Biochemist: The target is a BACON domain-containing protein from a Rikenellaceae bacterium: MLASCYVEGPITLEKHFIEVDYNAQEVILKADEEILNFTYVSTESDADSIKQEYSSQTARIIENDWFKLILNRNNPYCVYVSLKENLSDKDRKLTVKVMRTIRNDYALIVQKREPVPRK

The starting nanobody is: QVQLVESGGGSVQAGGSLRLSCAASGNISDYVAVGWFRQAPGKEREGVAALRLLDLTPYYADSVKGRFTVSLDNAKNTVYLQMNSLKPEDTALYYCAAVEQIREGGYLRPDQYAYWGQGTQVTVSA

The two are predicted to dock like this:
């Protein structure tokens, strides 16, 4: 008990579910507390192909073939989400986990596939 | 929900300058983009200048490049449009707008923006 004199408050994302269309676009994840770190889980894509993972006192960036996640530490309440156009035959899913030292929260982002033209 | 209030409009002679301000309630950095739009009588609303708030990348309509500058004062929670070398064709009602989600390439498209101010009039005399 003596080693933990300060109790970390919870962190809560404003939205826990965001559905967007297939177009390339940017979205924001807003938290009510300062985000110290983030990571992701993608179950519907080849997100294993990381093009960039960077973390410093100024920013943390994770980028792959279809998304880019940015925490700019000058505004540490937001993770910016950049999505490339979804031309695949499946909806793409991305869970972002935002973290403090102990506390965390999650948001699910679903990017719909390109609509099939009606006949 | 952000509230946006524009100010700084007025009348000026051609070649003059004006600085428009857009004061935001709440933190403007909680948005992905903020932009300036204008509408002259009998014309459709058009994009003038915008900022991608992640990295402050500016976007300008071709008609204003080199004359107008968009900027953010984060401490004052205020977006500015510095308008230099004004021309009579810049006469319009100028609006500030912000949005939480934007399609790529849409920074100057009015249909991409969700929250709008009431506008401030700019009149440039020949």
């Amino acid at each position: 008990m003596l080693a933990s004199c300060y109790v970390e408050g919870p962190i809560t994302l404003e939205k826990h579910f965001i559905e967007v269309d297939y177009n390339a676009q940017e979205v924001i994840l807003k938290a009510d507390e300062e985000i110290l770190n983030f990571t992701y889980v993608s179950t519907e894509s080849d997100a294993d192909s990381i093009k960039q993972e960077y973390s410093s006192q100024t920013a943390r960036i994770i980028e792959n073939d279809w998304f880019k996640l940015i925490l700019n530490r000058n505004n540490p309440y937001c993770v910016y989400v950049s999505l490339k156009e979804n031309l695949s035959d499946k909806d793409r899913k991305l869970t972002v986990k935002v973290m403090r030292t102990i506390r965390n929260d999650y948001a699910l982002i679903v990017q719909k596939r390109e609509p099939v033209p009606r006949k | 929900q952000v509230q946006l209030v524009e100010s700084g409009g007025g009348s000026v002679q051609a070649g003059g300058s004006l600085r428009l301000s857009c004061a935001a309630s709440g933190n403007i950095s909680d948005y992905v983009a903020v932009g300036w739009f204008r509408q002259a009588p009998g014309k459709e609303r058009e994009g003038v200048a915008a900022l991608r708030l992640l990295d402050l990348t500016p976007y300008y309509a071709d008609s204003v490049k080199g004359r107008f500058t968009v900027s953010l004062d984060n401490a004052k929670n205020t977006v500015y449009l510095q308008m230099n070398s004004l021309k009579p064709e810049d006469t319009a009602l100028y609006y500030c707008a912000a949005v939480e989600q934007i399609r790529e390439g849409g920074y100057l498209r009015p249909d991409q923006y969700a929250y709008w101010g009431q506008g401030t009039q700019v009149t440039v005399s020949a």

Where does it sit?

Structural biologist: Against target strands carrying Gln25 to Ile28, Lys30, Ile70 and Tyr80, and loops carrying Asp21, Asn23, Ala24 and Asn75. Numbering runs sequentially along each chain, without an antibody scheme. All structures and binding effects here are computed, not measured. Each mutation is made on the best design so far, the reference.

Biochemist: Does R103T, in CDR3, help or hurt binding?

Structural biologist: Neither, by prediction, so the reference stays. Arg103 forms a salt bridge with target Asp21 and rests against Asn23. Threonine gives up the bridge but packs against target Asn23 and Gln25, which may compensate.

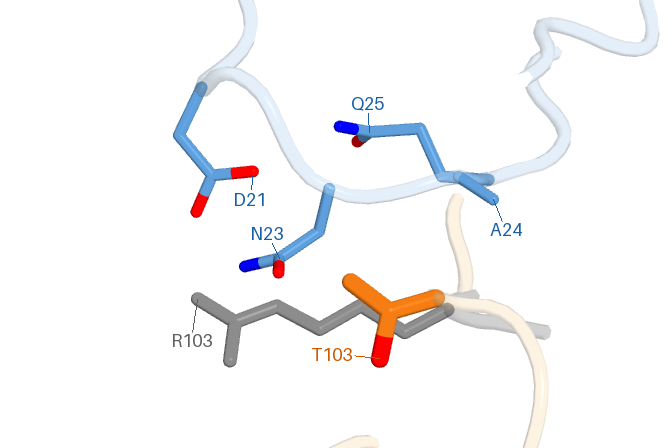
R103T near target Asp21, Asn23 and Gln25, with the old side chain gray, the new one orange and target residues blue. Here and below, any dashes link polar atoms that lie close in one sampled model; the text follows the consensus of the predictions, so the two can differ.

Biochemist: Assume E104T is introduced next door. Is binding predicted to drop?

Structural biologist: No, it's predicted to rise, and this becomes the reference. Both residues pack against target Ala24 and share a backbone hydrogen bond with it, so the contacts don't explain the gain. Perhaps a short, neutral side chain suits this acidic neighborhood.

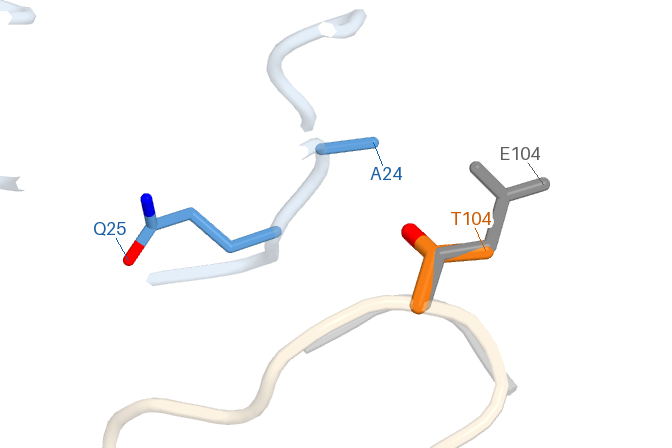
E104T beside target Ala24 and Gln25.

Biochemist: Is binding preserved with Q101R, also in CDR3?

Structural biologist: No, predicted binding is reduced. Gln101 hydrogen-bonds to target Gln25 and lies against Val27. Arginine keeps Val27 and reaches target Val20, but loses the hydrogen bond, apparently a poor trade.

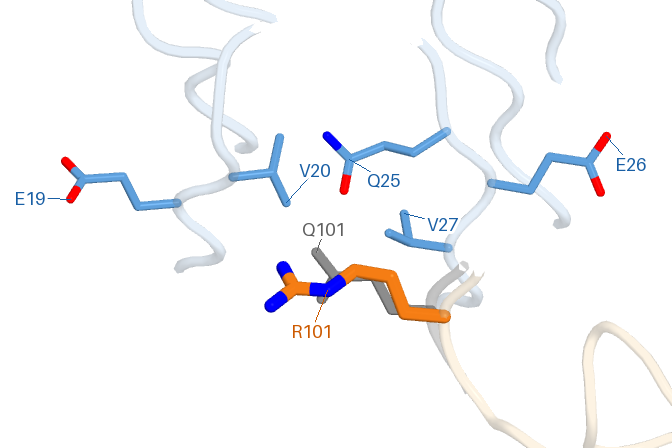
Q101R among target Val20, Gln25 and Val27.

Biochemist: Would the T104H variant lose its grip?

Structural biologist: Yes, its predicted grip loosens sharply, and no reliable pose emerges. Thr104 sits backbone to backbone with target Ala24, where a rigid ring may not fit.

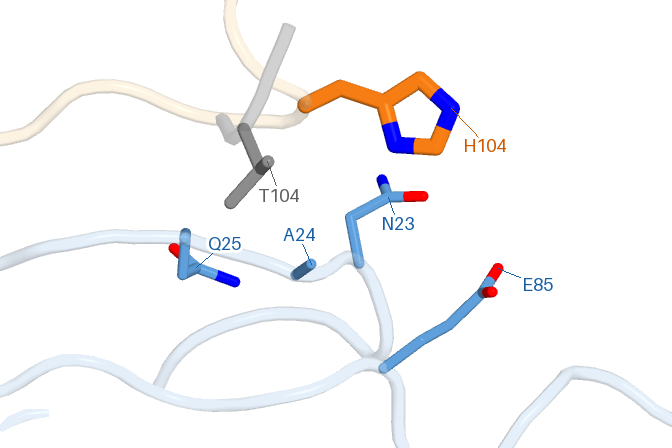
T104H near target Asn23, Ala24, Gln25 and Glu85.

Biochemist: Is it correct that I102S, in the same loop, outperforms the reference?

Structural biologist: Incorrect; it's predicted to underperform. The backbone hydrogen bond to target Glu26 survives, but binder Glu100 loses its own to target Ile28, even as it escapes the like charge of target Glu14. Isoleucine's branched bulk may hold CDR3 in shape.

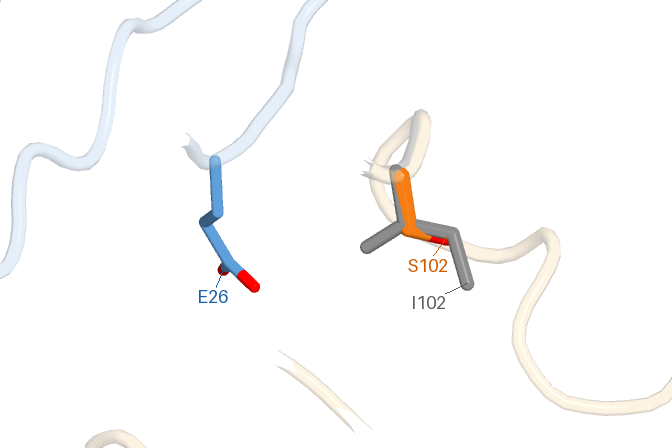
I102S beside target Glu26.

Biochemist: Does the nanobody bind better with R52I, in CDR2?

Structural biologist: No, worse in the model. Arg52 lies against target Glu26 and forms a salt bridge with it. Isoleucine only grazes target Tyr80, probably leaving that carboxylate short of a partner.

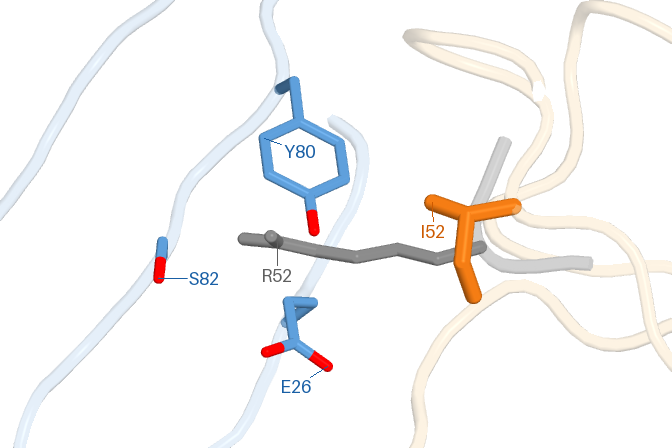
R52I near target Glu26, Tyr80 and Ser82.

Biochemist: Back in CDR3, does R103S help or hurt?

Structural biologist: It's predicted to hurt. Serine loses the bridge to target Asp21 and merely brushes Asn23, Ala24 and Gln25. Unlike threonine, it seems too small to compensate by packing.

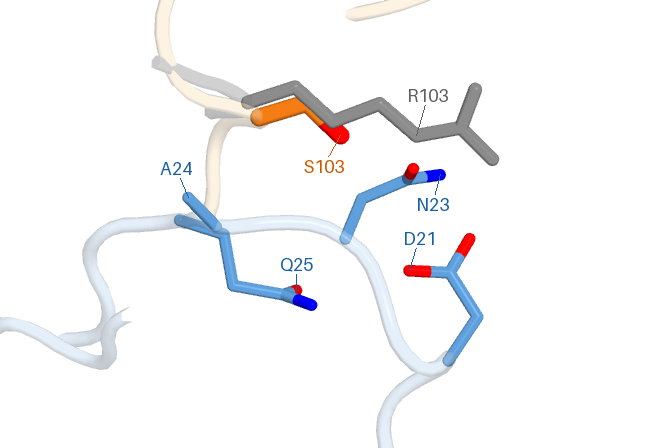
R103S near target Asp21, Asn23, Ala24 and Gln25.

Biochemist: Suppose CDR1 carries Y31M. Does binding drop?

Structural biologist: Yes, it's predicted to drop. Either side chain makes only glancing contact with target Ile28 and Tyr80, yet binder Glu100 loses its backbone bond to Ile28. The ring may support the binding loops.

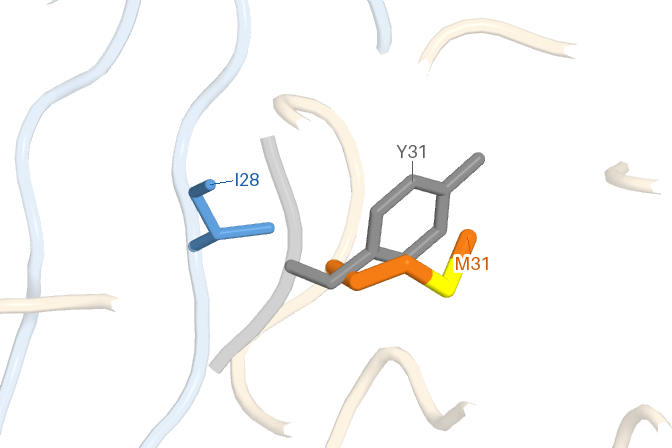
Y31M near target Ile28.

Biochemist: And is binding preserved with Y31V?

Structural biologist: No, it's predicted to fall steeply, with no trustworthy placement on the target. Tyr31's faint contacts can't account for that, but smaller valine might support the loops even less than methionine.

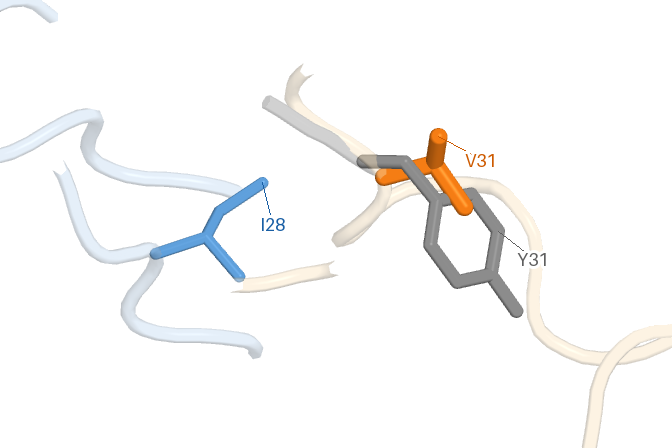
Y31V laid onto the reference's pose, near target Ile28.

Biochemist: Would D30G, one position earlier, loosen the grip?

Structural biologist: No, the modeled grip tightens, giving a new reference. Binder Asp30 has a salt bridge to target Lys30, a hydrogen bond to Asn75 and packing against Cys78; glycine just skims these. Lost contacts don't explain a gain, though glycine's flexibility might let CDR1 settle better.

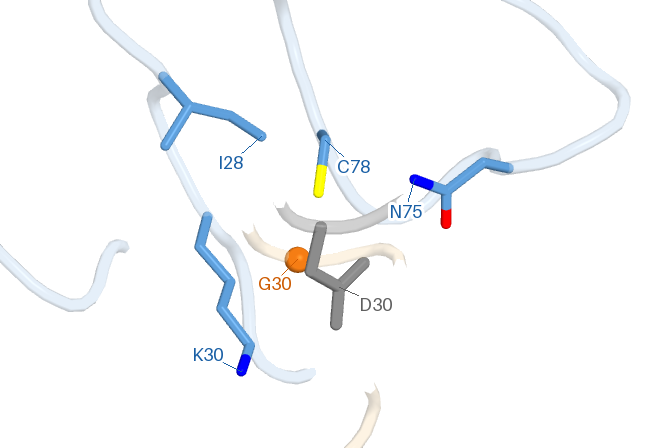
D30G near target Ile28, Lys30, Asn75 and Cys78.

Biochemist: Is it correct to say R103Y outperforms that reference?

Structural biologist: Correct; it's predicted to, and it's carried forward. Tyrosine replaces the salt bridge with hydrogen bonds to target Asp21 and Asn23, while packing against both and Gln25. Taken with threonine and serine, this suggests that covering the polar patch matters more than charge.

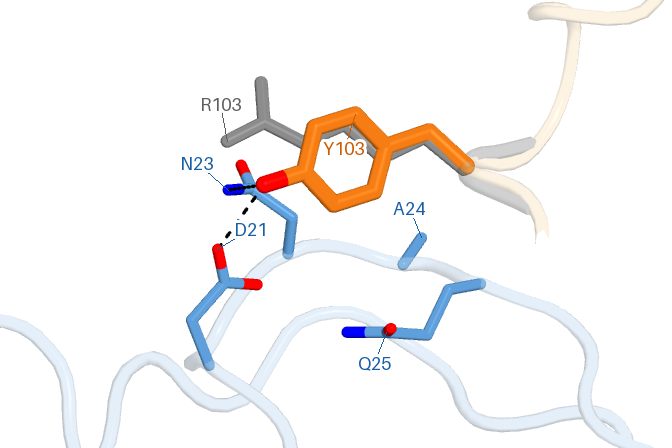
R103Y against target Asp21, Asn23 and Gln25.

Biochemist: Is binding better with L54M, in CDR2?

Structural biologist: Yes, better by prediction, so the reference changes. Methionine keeps leucine's packing on target Ile70 and Tyr80 and adds Ser82, though a backbone bond to Asn72 goes, as does binder Thr104's bond to the target Ala24 backbone. In CDR1, Asn27 and Ser29 gain contacts with target Asn75, and Gly30 with target Lys30. The flexible chain may let both loops seat well.

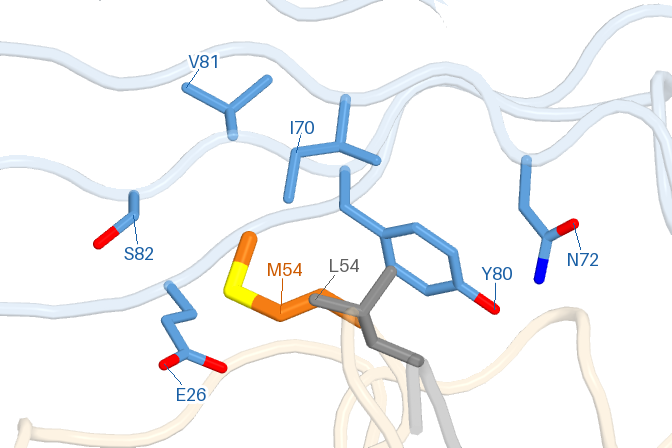
L54M near target Ile70, Asn72, Tyr80 and Ser82.

Biochemist: Does M54F then help or hurt?

Structural biologist: It hurts predicted binding badly. Phenylalanine still packs against target Ile70 and Tyr80, but swaps Ser82 for Asn72, and those new CDR1 contacts vanish. The stiff ring may shift the whole nanobody.

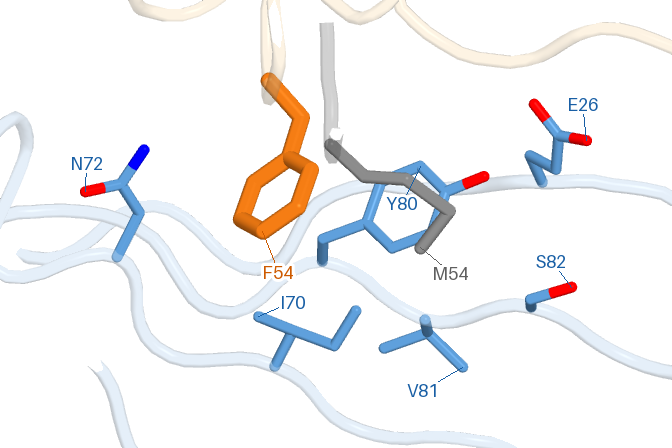
M54F near target Ile70, Asn72, Tyr80 and Ser82.

Biochemist: Assume N27Y goes into CDR1. Does binding fall?

Structural biologist: No, it's predicted to stay level, and the reference stands. A hydrogen bond to target Asn75 gives way to packing against target Tyr77, seemingly an even exchange.

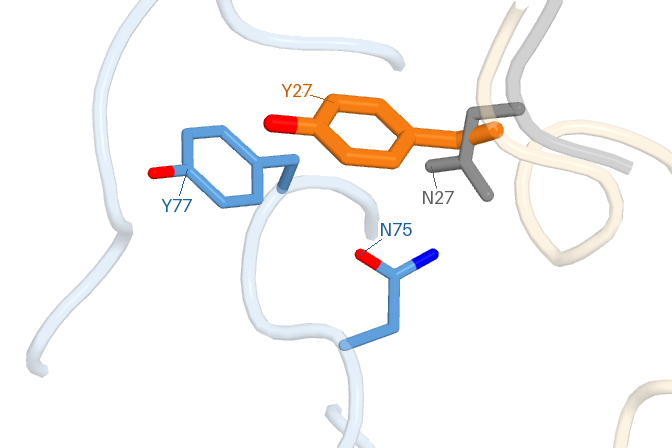
N27Y near target Asn75 and Tyr77.

Biochemist: Is binding preserved with Y107F, in CDR3?

Structural biologist: Yes, essentially preserved in the model, but it isn't carried forward. Without the hydroxyl, the hydrogen bond to target Glu26 and most of the packing go, and binder Thr104 loses its bond to the target Gln25 backbone. Perhaps binder Arg52 satisfies Glu26 well enough.

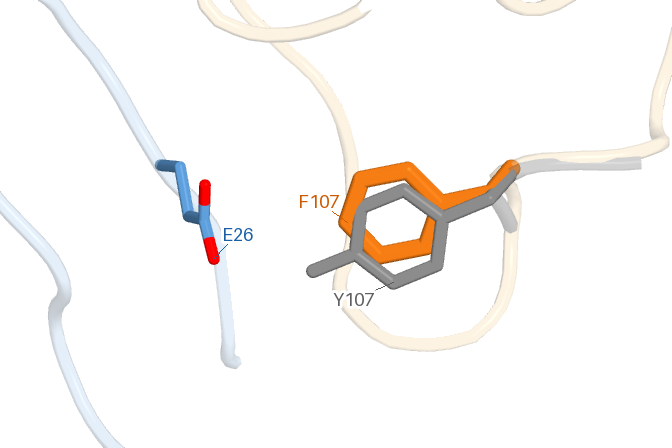
Y107F beside target Glu26.

Biochemist: Would L53F, in CDR2, weaken the grip?

Structural biologist: No, the predicted grip stays about the same, so the reference holds. Both hydrophobic side chains rest on target Tyr80. Binder Met54 picks up target Lys68, without evident benefit.

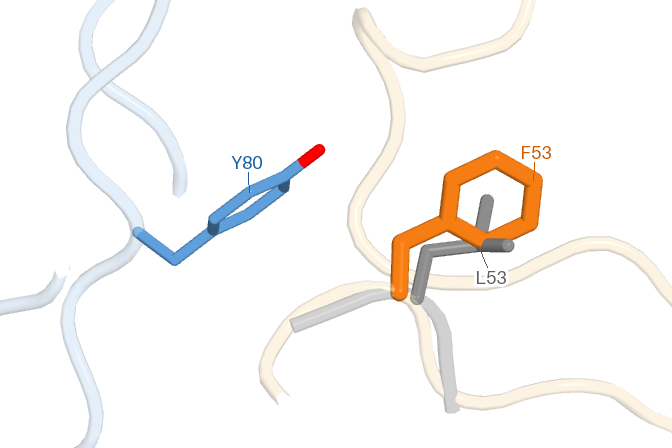
L53F beside target Tyr80.

Biochemist: Which design comes out best overall?

Structural biologist: The one carrying D30G, L54M, R103Y and E104T. It's predicted to bind far better than the start, with a confidently modeled interface: QVQLVESGGGSVQAGGSLRLSCAASGNISGYVAVGWFRQAPGKEREGVAALRLMDLTPYYADSVKGRFTVSLDNAKNTVYLQMNSLKPEDTALYYCAAVEQIYTGGYLRPDQYAYWGQGTQVTVSA

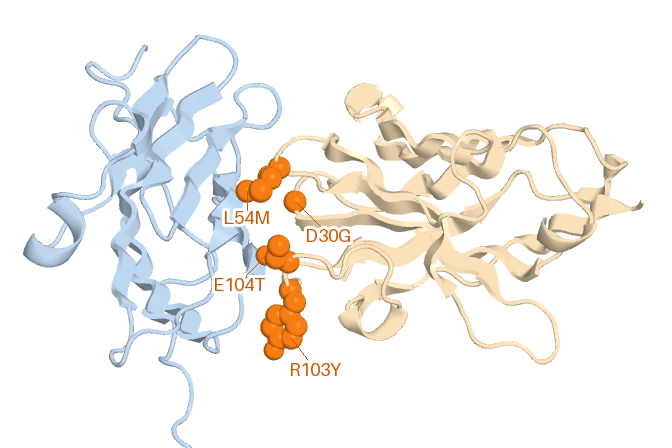
The final complex, with the target pale blue, the binder pale orange and the mutated side chains as orange spheres.

Biochemist: So what does this target want from a binder?

Structural biologist: The predictions favor CDR3 pairing backbone to backbone with target Ala24 and Glu26, using compact Thr104 and branched Ile102. They favor Gln101 hydrogen-bonding to target Gln25, and Tyr103 covering target Asp21 and Asn23. CDR2 does best with positive Arg52 facing target Glu26 and flexible, hydrophobic Met54 over target Ile70, Tyr80 and Ser82. In CDR1, they favor Gly30 and aromatic Tyr31.

Binder positions 27, 53 and 107 tolerate the swaps tried. Above all, avoid histidine at 104, phenylalanine at 54 and valine at 31. Serine at 102 or 103, arginine at 101, isoleucine at 52 and methionine at 31 are also predicted to weaken binding.